User: A histidine on one strand of the target, a transcriptional repressor from a Clostridiales bacterium, stands out beside a largely hydrophobic patch. How does this 76-residue minibinder meet that surface?

Target: MRQPQSGLTAQEVYQQLRQDGVAIGRTTVYRAINHLCEQGALIQLPELYSGTDAPKRYQHRGQDSGHISVRCTGCGMIAALKCEAVSDFERHVKEDHGFRLLEEECLLPGLCQDCTNKT

Starting binder: IIEAYVSVFELLVKEDDDDDIDEEEIEEAKGILREAIEKVFEDGKVDLNFDFAKNPKLAILAKLFILIFKLFSKKN

Backbone model:
Amino acid sequence: MRQPQSGLTAQEVYQQLRQDGVAIGRTTVYRAINHLCEQGALIQLPELYSGTDAPKRYQHRGQDSGHISVRCTGCGMIAALKCEAVSDFERHVKEDHGFRLLEEECLLPGLCQDCTNKT
Amino acid sequence: IIEAYVSVFELLVKEDDDDDIDEEEIEEAKGILREAIEKVFEDGKVDLNFDFAKNPKLAILAKLFILIFKLFSKKN
């Protein structure tokens, strides 16, 4: 399942909190988001393009139901991989290389078809 | 995820003015926060009414985390 541009920036979170009437400082919101990333509740989505000044986006870990995901480095789209081929790959890595993939934390860089066509 | 929110809430409380808030107040606020987040997870709604209000700082921080959880829990 692929979606264009997901997640929220810290500024978007702050603006929504102000609209909801929460009287709290911007710095506290940013610290809360950073700590949530450190504790693993949020993941910081990688930047879309090299050299972009776009603010970092965040989302809840595990929104993809424990599947390995791919992020487009061109546009930032994230897709969860939900097929047997991926499951076979995870088994292969465990059995032949001795690693258990942490599926919820696996976000692979790639290029979506639209971004590949631009290259 | 819920337990990470509770842990970060405690961390922020202790970073700012932990000398003004005793451990019992923090533990009670953590329980309230956990229950509120569980309701958001189950129903998508939470009543942010008055029962957070033992310590105004704790109430504001708990409300912050509940609303953050709600924002990131939106499908879109």
């Amino acid at each position: 399942m692929r979606q264009p541009q997901s997640g929220l920036t810290a500024q978007e979170v702050y603006q929504q909190l102000r609209q909801d009437g929460v009287a709290i400082g911007r710095t506290t919101v940013y610290r809360a988001i950073n700590h949530l990333c450190e504790q693993g509740a949020l993941i910081q989505l990688p930047e879309l393009y090299s050299g972009t000044d776009a603010p970092k986006r965040y989302q809840h870990r595990g929104q993809d139901s424990g599947h390995i995901s791919v992020r487009c480095t061109g546009c930032g789209m994230i897709a969860a991989l939900k097929c047997e081929a991926v499951s076979d790959f995870e088994r292969h890595v465990k059995e032949d290389h001795g690693f258990r993939l942490l599926e919820e934390e696996c976000l692979l860089p790639g290029l979506c078809q639209d971004c590949t066509n631009k290259t | 995820i819920i337990e990470a929110y509770v842990s970060v809430f405690e961390l922020l409380v202790k970073e700012d003015d932990d000398d003004d808030i005793d451990e019992e107040e923090i533990e009670e606020a953590k329980g309230i926060l956990r229950e509120a987040i569980e309701k958001v997870f189950e129903d998508g709604k939470v009543d942010l009414n008055f029962d957070f209000a033992k310590n105004p700082k704790l109430a504001i921080l708990a409300k912050l985390f509940i609303l953050i959880f709600k924002l990131f829990s939106k499908k879109n």

Model: All structures and binding effects here are computed, not measured. That histidine, target His60, touches binder Ile1, Tyr5, Phe69 and Phe72. The binder's first helix follows the target from Arg31 to Ala41, while its third covers target Val13, Leu17 and Ile24. This binder is the working design until a trial's mutations improve on it.

User: Would Tyr5Leu + Phe65Tyr be a step backward?

Model: Yes, predicted binding worsens greatly. Binder Tyr5 originally hydrogen-bonds to target His60, and binder Phe65 rests against target Ala32. Leucine cannot make that bond, and a new hydroxyl may suit the nonpolar contact poorly, but the variant has no reliable pose to support either explanation.

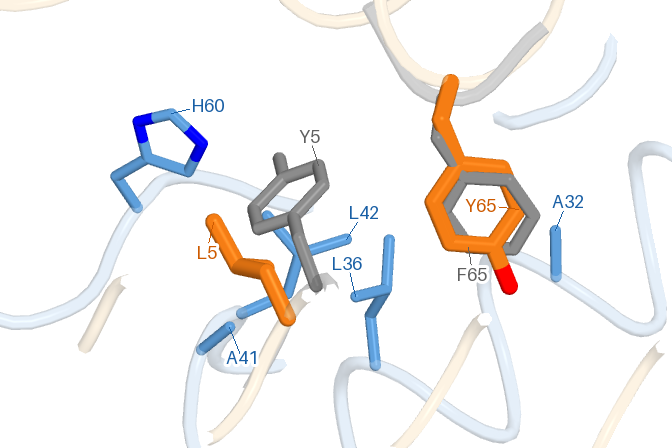
Tyr5Leu + Phe65Tyr overlaid on the earlier pose near target Ala32 and His60, with old side chains gray, new ones orange and target residues blue. The close-ups each come from a single predicted structure, whose polar contacts are dashed; some don't hold up in repeat predictions, and the text doesn't count them.

User: Is the Leu64Met + Lys75His version a better binder than the working design?

Model: Yes, it is predicted to be better, and it becomes the working design. Binder Met64 keeps leucine's contact with target Ile24 and also reaches Leu17, Thr28 and Val29. Neither residue at binder position 75 makes steady contact. Flexible methionine may fit this surface better, though its effect is not isolated.

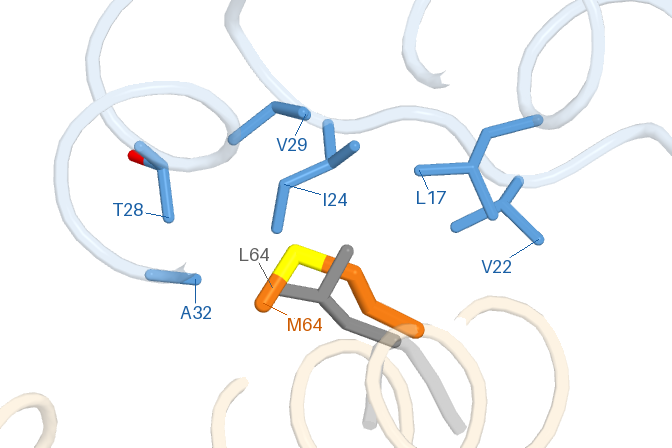
Leu64Met among target Leu17, Ile24, Thr28 and Val29.

User: Rate Leu12His + Met64Ser: helps, hurts, or neutral?

Model: Neutral, as modelled. Binder His12 replaces packing against target His35 with a hydrogen bond, while binder Ser64 only grazes the target. A gain may offset a loss, or methionine may matter less than its contacts suggest.

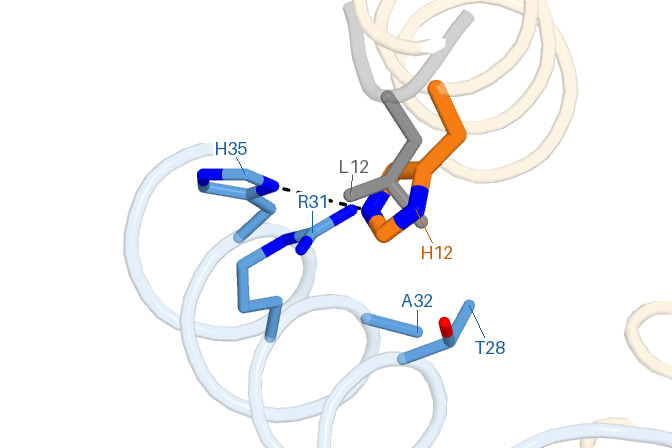
Leu12His beside target Arg31, Ala32 and His35.

User: Would Phe69Tyr + Lys74Ser set the binder back?

Model: No, the prediction is more like standing still. Either ring at binder position 69 lies against target His60, and shortening binder Lys74 removes only a faint contact with target Gln63.

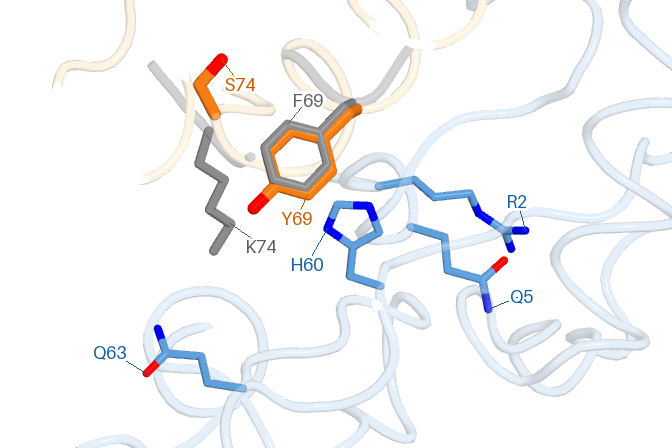
Phe69Tyr + Lys74Ser near target His60 and Gln63.

User: Does Leu61Phe + Leu67Glu make a better binder?

Model: No, they are predicted to be on par. Binder Phe61 meets target Ile24 and Thr28 more fully than leucine does, but binder Glu67 puts a negative charge near target Asp20. Packing and repulsion may cancel.

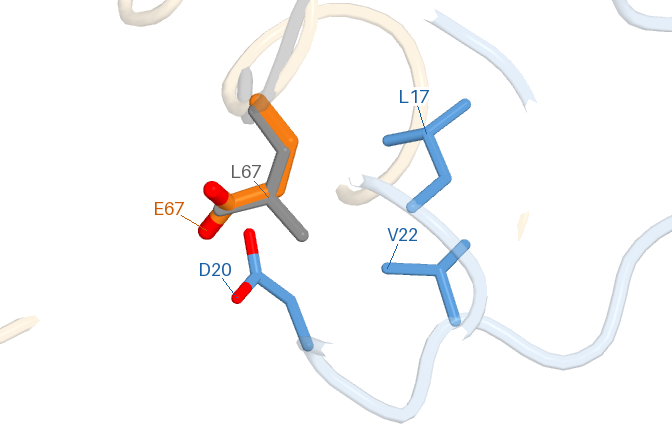
Leu67Glu beside target Leu17 and Asp20.

User: Rate Leu67Arg + Phe72Tyr: helps, hurts, or neutral?

Model: Neutral, by prediction. Binder Arg67 forms a salt bridge with target Asp20. Binder Tyr72 keeps phenylalanine's contacts and hydrogen-bonds to the backbone of target Leu8. The new bonds may only repay the cost of taking polar groups out of water.

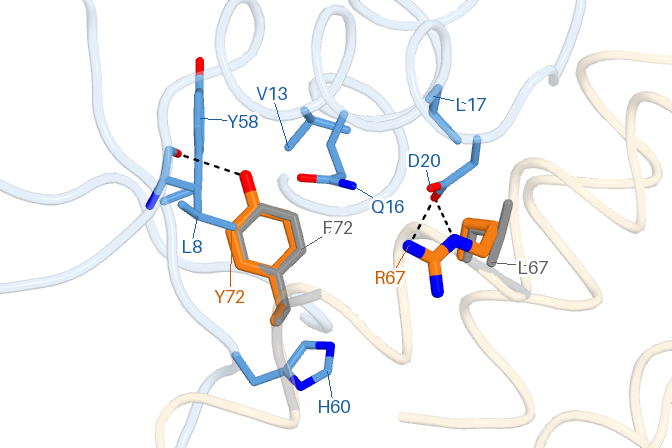
Leu67Arg + Phe72Tyr with target Leu8, Asp20 and Tyr58.

User: Would Leu67Met + Leu71Val be a step backward?

Model: No, computed binding stays about level. Binder Met67 touches target Leu17 and Asp20 as leucine does. The shorter binder Val71 keeps target Gln16 but loses Val13, apparently at little cost.

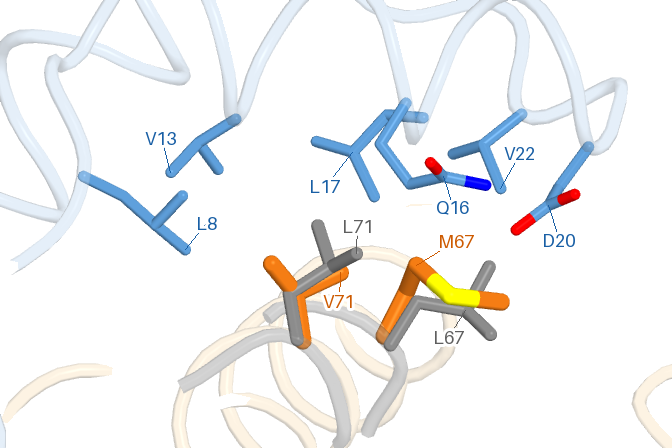
Leu67Met + Leu71Val facing target Val13, Gln16, Leu17 and Asp20.

User: Is the Ala4Gln + Glu15Ala version better than the working design?

Model: No, they are modelled as on par. Binder Gln4 settles against target Gln39 and Ala41, which alanine only brushes. Removing binder Glu15 costs a salt bridge to target Arg31 and a hydrogen bond to target His35, so those bonds seem dispensable or compensated.

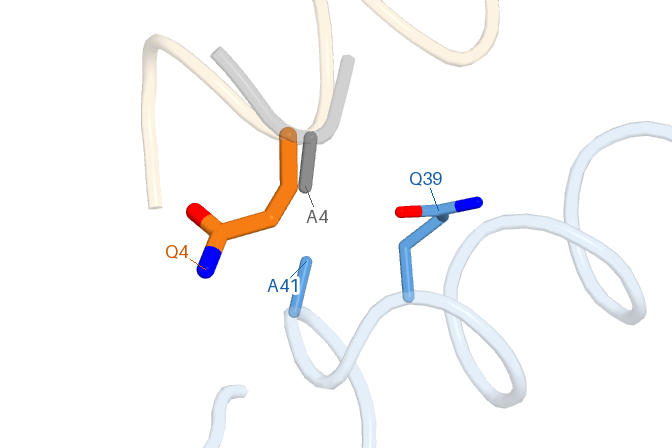
Ala4Gln beside target Gln39 and Ala41.

User: Rate Ile1Phe + Leu71Thr: helps, hurts, or neutral?

Model: Neutral in the prediction. Binder Phe1 adds target Arg61 to isoleucine's contacts. The small, polar binder Thr71 loses target Val13 and only skims Gln16, perhaps offsetting that addition.

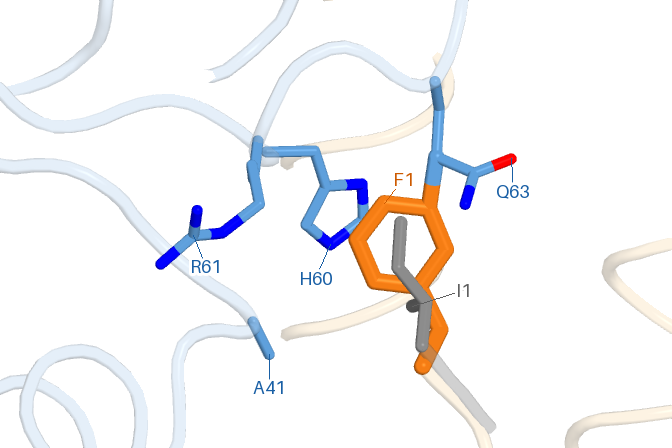
Ile1Phe near target Ala41, His60 and Arg61.

User: Would Leu67Lys + Lys74Thr be a step backward?

Model: No, expected binding stands about still. Binder Lys67 keeps leucine's contacts and adds a salt bridge to target Asp20, while binder Thr74 has no steady partner. As with arginine, pairing charges here brings no evident reward.

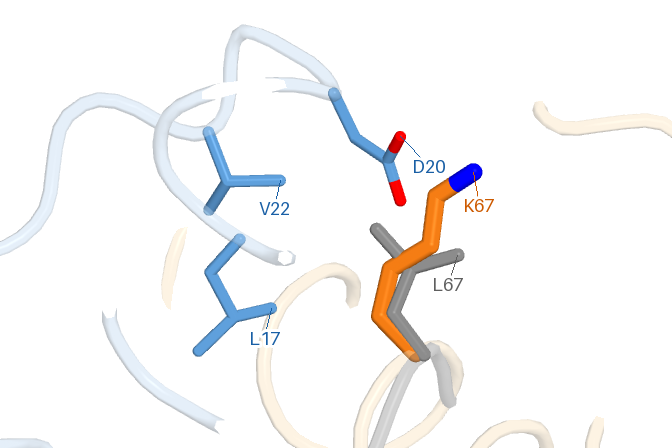
Leu67Lys beside target Leu17 and Asp20.

User: Does Ile1Tyr + Ile60Arg give a better binder?

Model: No, the predictions are on par. Binder Tyr1 hydrogen-bonds to the backbone of target Arg61, and binder Arg60 to that of target Ala23. Lost packing may balance this: binder position 60 leaves target Ile24, and binder Tyr5 no longer rests against target His60.

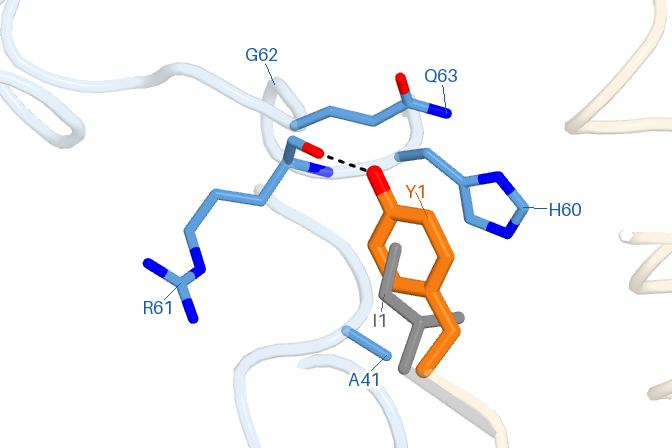
Ile1Tyr near target Ala41, His60 and Arg61.

User: Rate Leu11Met + Leu71Ile: helps, hurts, or neutral?

Model: Neutral, as computed. Binder position 11 trades target His35 for Gln39, and binder Ile71 picks up target Leu17 as binder Met64 loses it. These hydrophobic swaps seem mainly to redistribute contact.

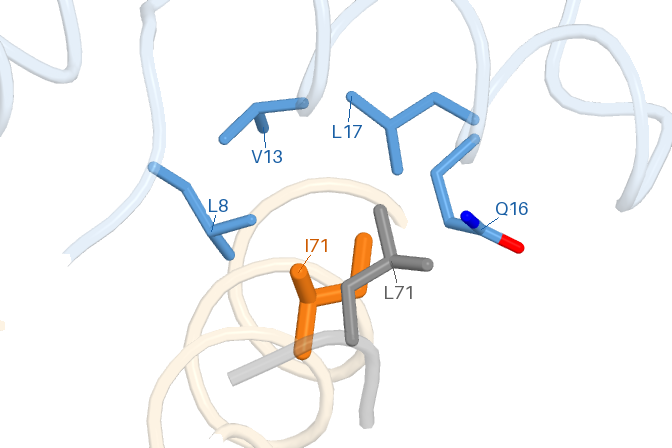
Leu71Ile among target Val13, Gln16 and Leu17.

User: Would Ile1Phe + Glu15Arg set the binder back?

Model: No, predicted binding hardly moves. Binder Phe1 again reaches target Arg61. Binder Arg15 gives up glutamate's bonds and brings a like charge near target Arg31, a repulsion that water may soften.

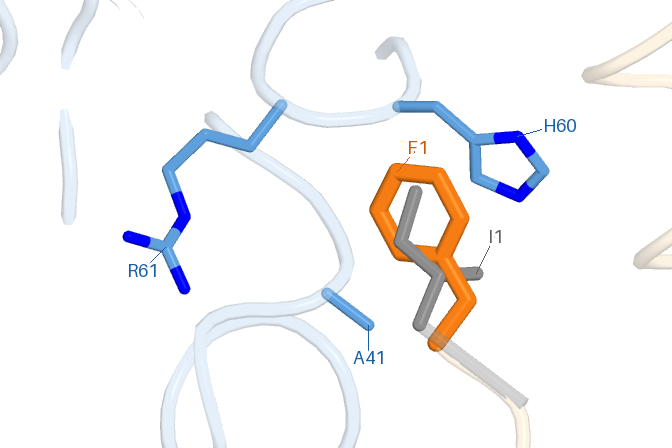
Ile1Phe with target Ala41, His60 and Arg61.

User: Is the Glu15Gln + Phe72Pro version a better binder?

Model: No, it is predicted to be far poorer. Binder Phe72 nestles among target Leu8, Val13, Leu42, Tyr58, Gln59 and His60, whereas proline makes no lasting contact and can disrupt a helix. Binder Gln15 only grazes target Arg31 and His35. Since other trials tolerate losing that glutamate, proline is the likelier cause.

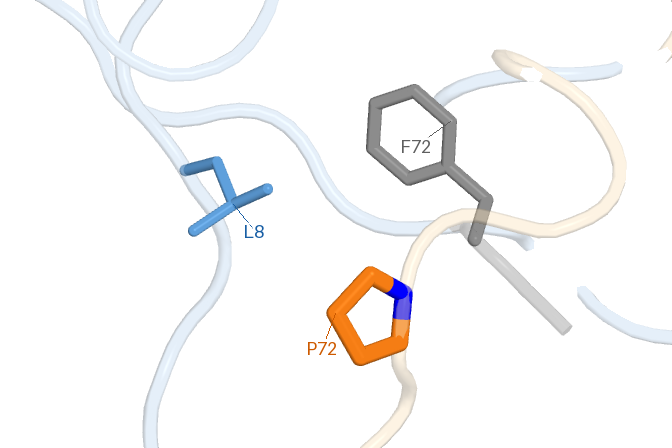
Phe72Pro near target Leu8, with the old binder overlaid on the new pose.

User: Rate Phe69Val + Leu71Pro: helps, hurts, or neutral?

Model: Hurts, by prediction. Binder Val69 falls short of target His60, and binder Pro71 exchanges target Val13 and Gln16 for Leu8. The missing ring, a helix strained by proline, or both could be responsible.

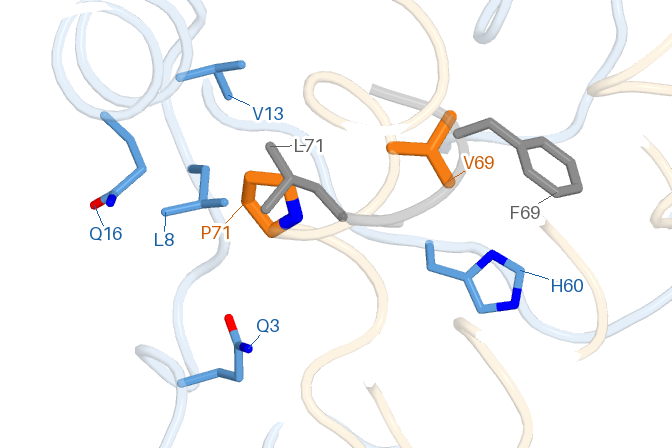
Phe69Val + Leu71Pro near target Leu8, Val13, Gln16 and His60.

User: Would Val8Ile + Leu67Asn be a step backward?

Model: No, it is modelled as standing still. Binder Ile8 retains target His35 and Gln39 but loses Leu36, and binder Asn67 retains target Leu17 but loses Asp20. The remaining contacts apparently suffice.

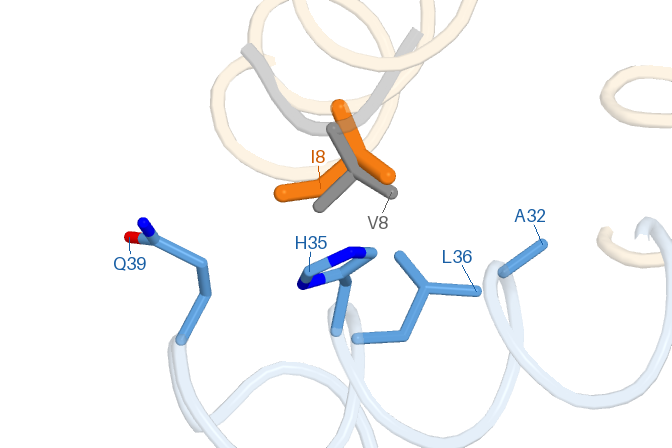
Val8Ile beside target His35, Leu36 and Gln39.

User: Is the Ile1Ser + Asp16Glu version better than the working design?

Model: Yes, it is the better binder by prediction, and both mutations are carried forward. Binder Glu16, in a loop, keeps aspartate's salt bridge to target Arg31 and adds a hydrogen bond to target Thr28. Binder Ser1 leaves target His60 and only brushes Ala41. Glutamate's extra reach is a plausible explanation, but serine may contribute too.

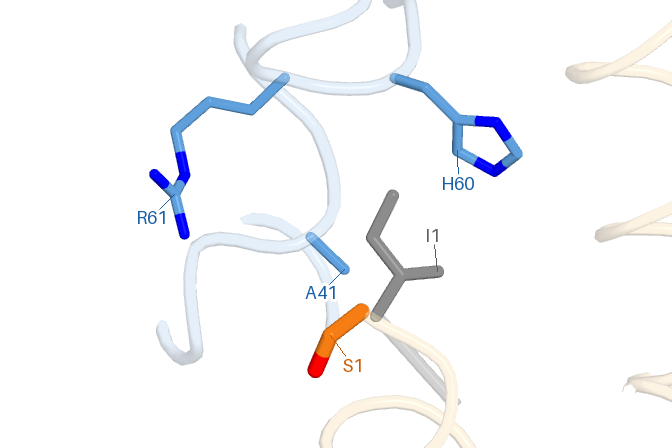
Ile1Ser near target Ala41 and His60.

User: Rate Ala4Met + Ile60Gln: helps, hurts, or neutral?

Model: Neutral, as predicted against the new working design. Binder Met4 extends over target Gln39, Gly40 and Ala41. Binder Gln60 keeps target Ile24 and adds a hydrogen bond to the backbone of target Ala23. The contacts do not explain the lack of gain.

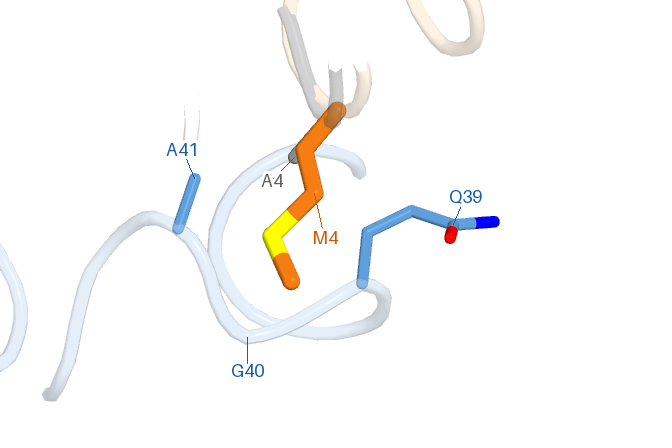
Ala4Met beside target Gln39, Gly40 and Ala41.

User: Would Met64Ile + Phe72Leu be a step backward?

Model: Yes, predicted binding worsens. Binder Ile64 touches target Val22 and Ile24 but misses Leu17, Thr28 and Val29. Binder Leu72 gains a backbone hydrogen bond with target Gln63 but loses Val13, Tyr58 and Gln59. Both remain hydrophobic, suggesting that shape and reach matter at one or both positions.

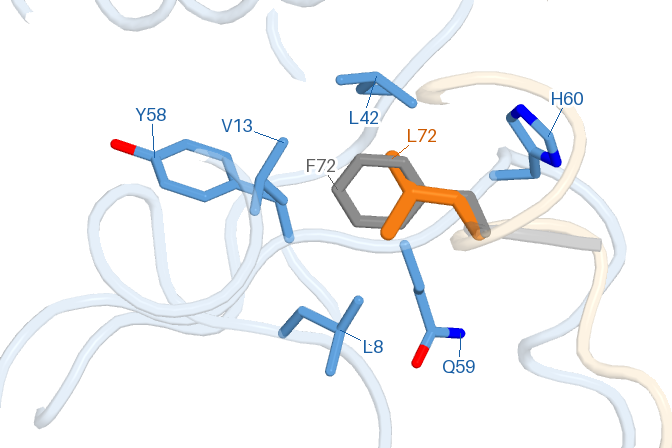
Phe72Leu among target Leu8, Val13, Leu42, Tyr58 and His60.

User: Which design is best overall?

Model: The one carrying Ile1Ser + Asp16Glu + Leu64Met + Lys75His. It is predicted to bind far better than the start, with a confidently modelled interface in which binder His75 now touches target Leu8.

Final binder: SIEAYVSVFELLVKEEDDDDIDEEEIEEAKGILREAIEKVFEDGKVDLNFDFAKNPKLAILAKMFILIFKLFSKHN

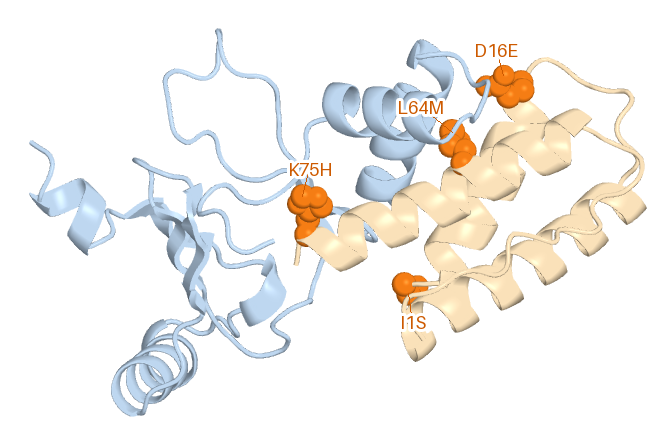
The whole final complex, with the target pale blue, the binder pale orange and side chains that differ from the start as orange spheres.

User: What does this target want from a binder?

Model: The predictions favor a hydrophobic core with polar bonds alongside it, though paired mutations make each position's role an inference. They favor an aromatic ring at binder position 72, phenylalanine or tyrosine, between target Leu8, Val13 and the strand carrying Tyr58 and His60. They also favor keeping binder Tyr5 and a ring at position 69 against target His60, and binder Phe65 against target Ala32 and Leu36.

The best design adds flexible binder Met64 across target Leu17, Ile24 and Val29, although a variant with serine there holds level, and binder Glu16 reaching target Thr28 and Arg31. Binder Val8, Leu11 and Leu12 cover target His35.

Binder positions 4, 15, 60 and 67 accept varied chemistry, and salt bridges to target Asp20 bring no clear predicted gain. The predictions argue against proline at binder positions 71 and 72, against replacing the interface rings with smaller aliphatic side chains, and against combining Tyr5Leu with Phe65Tyr.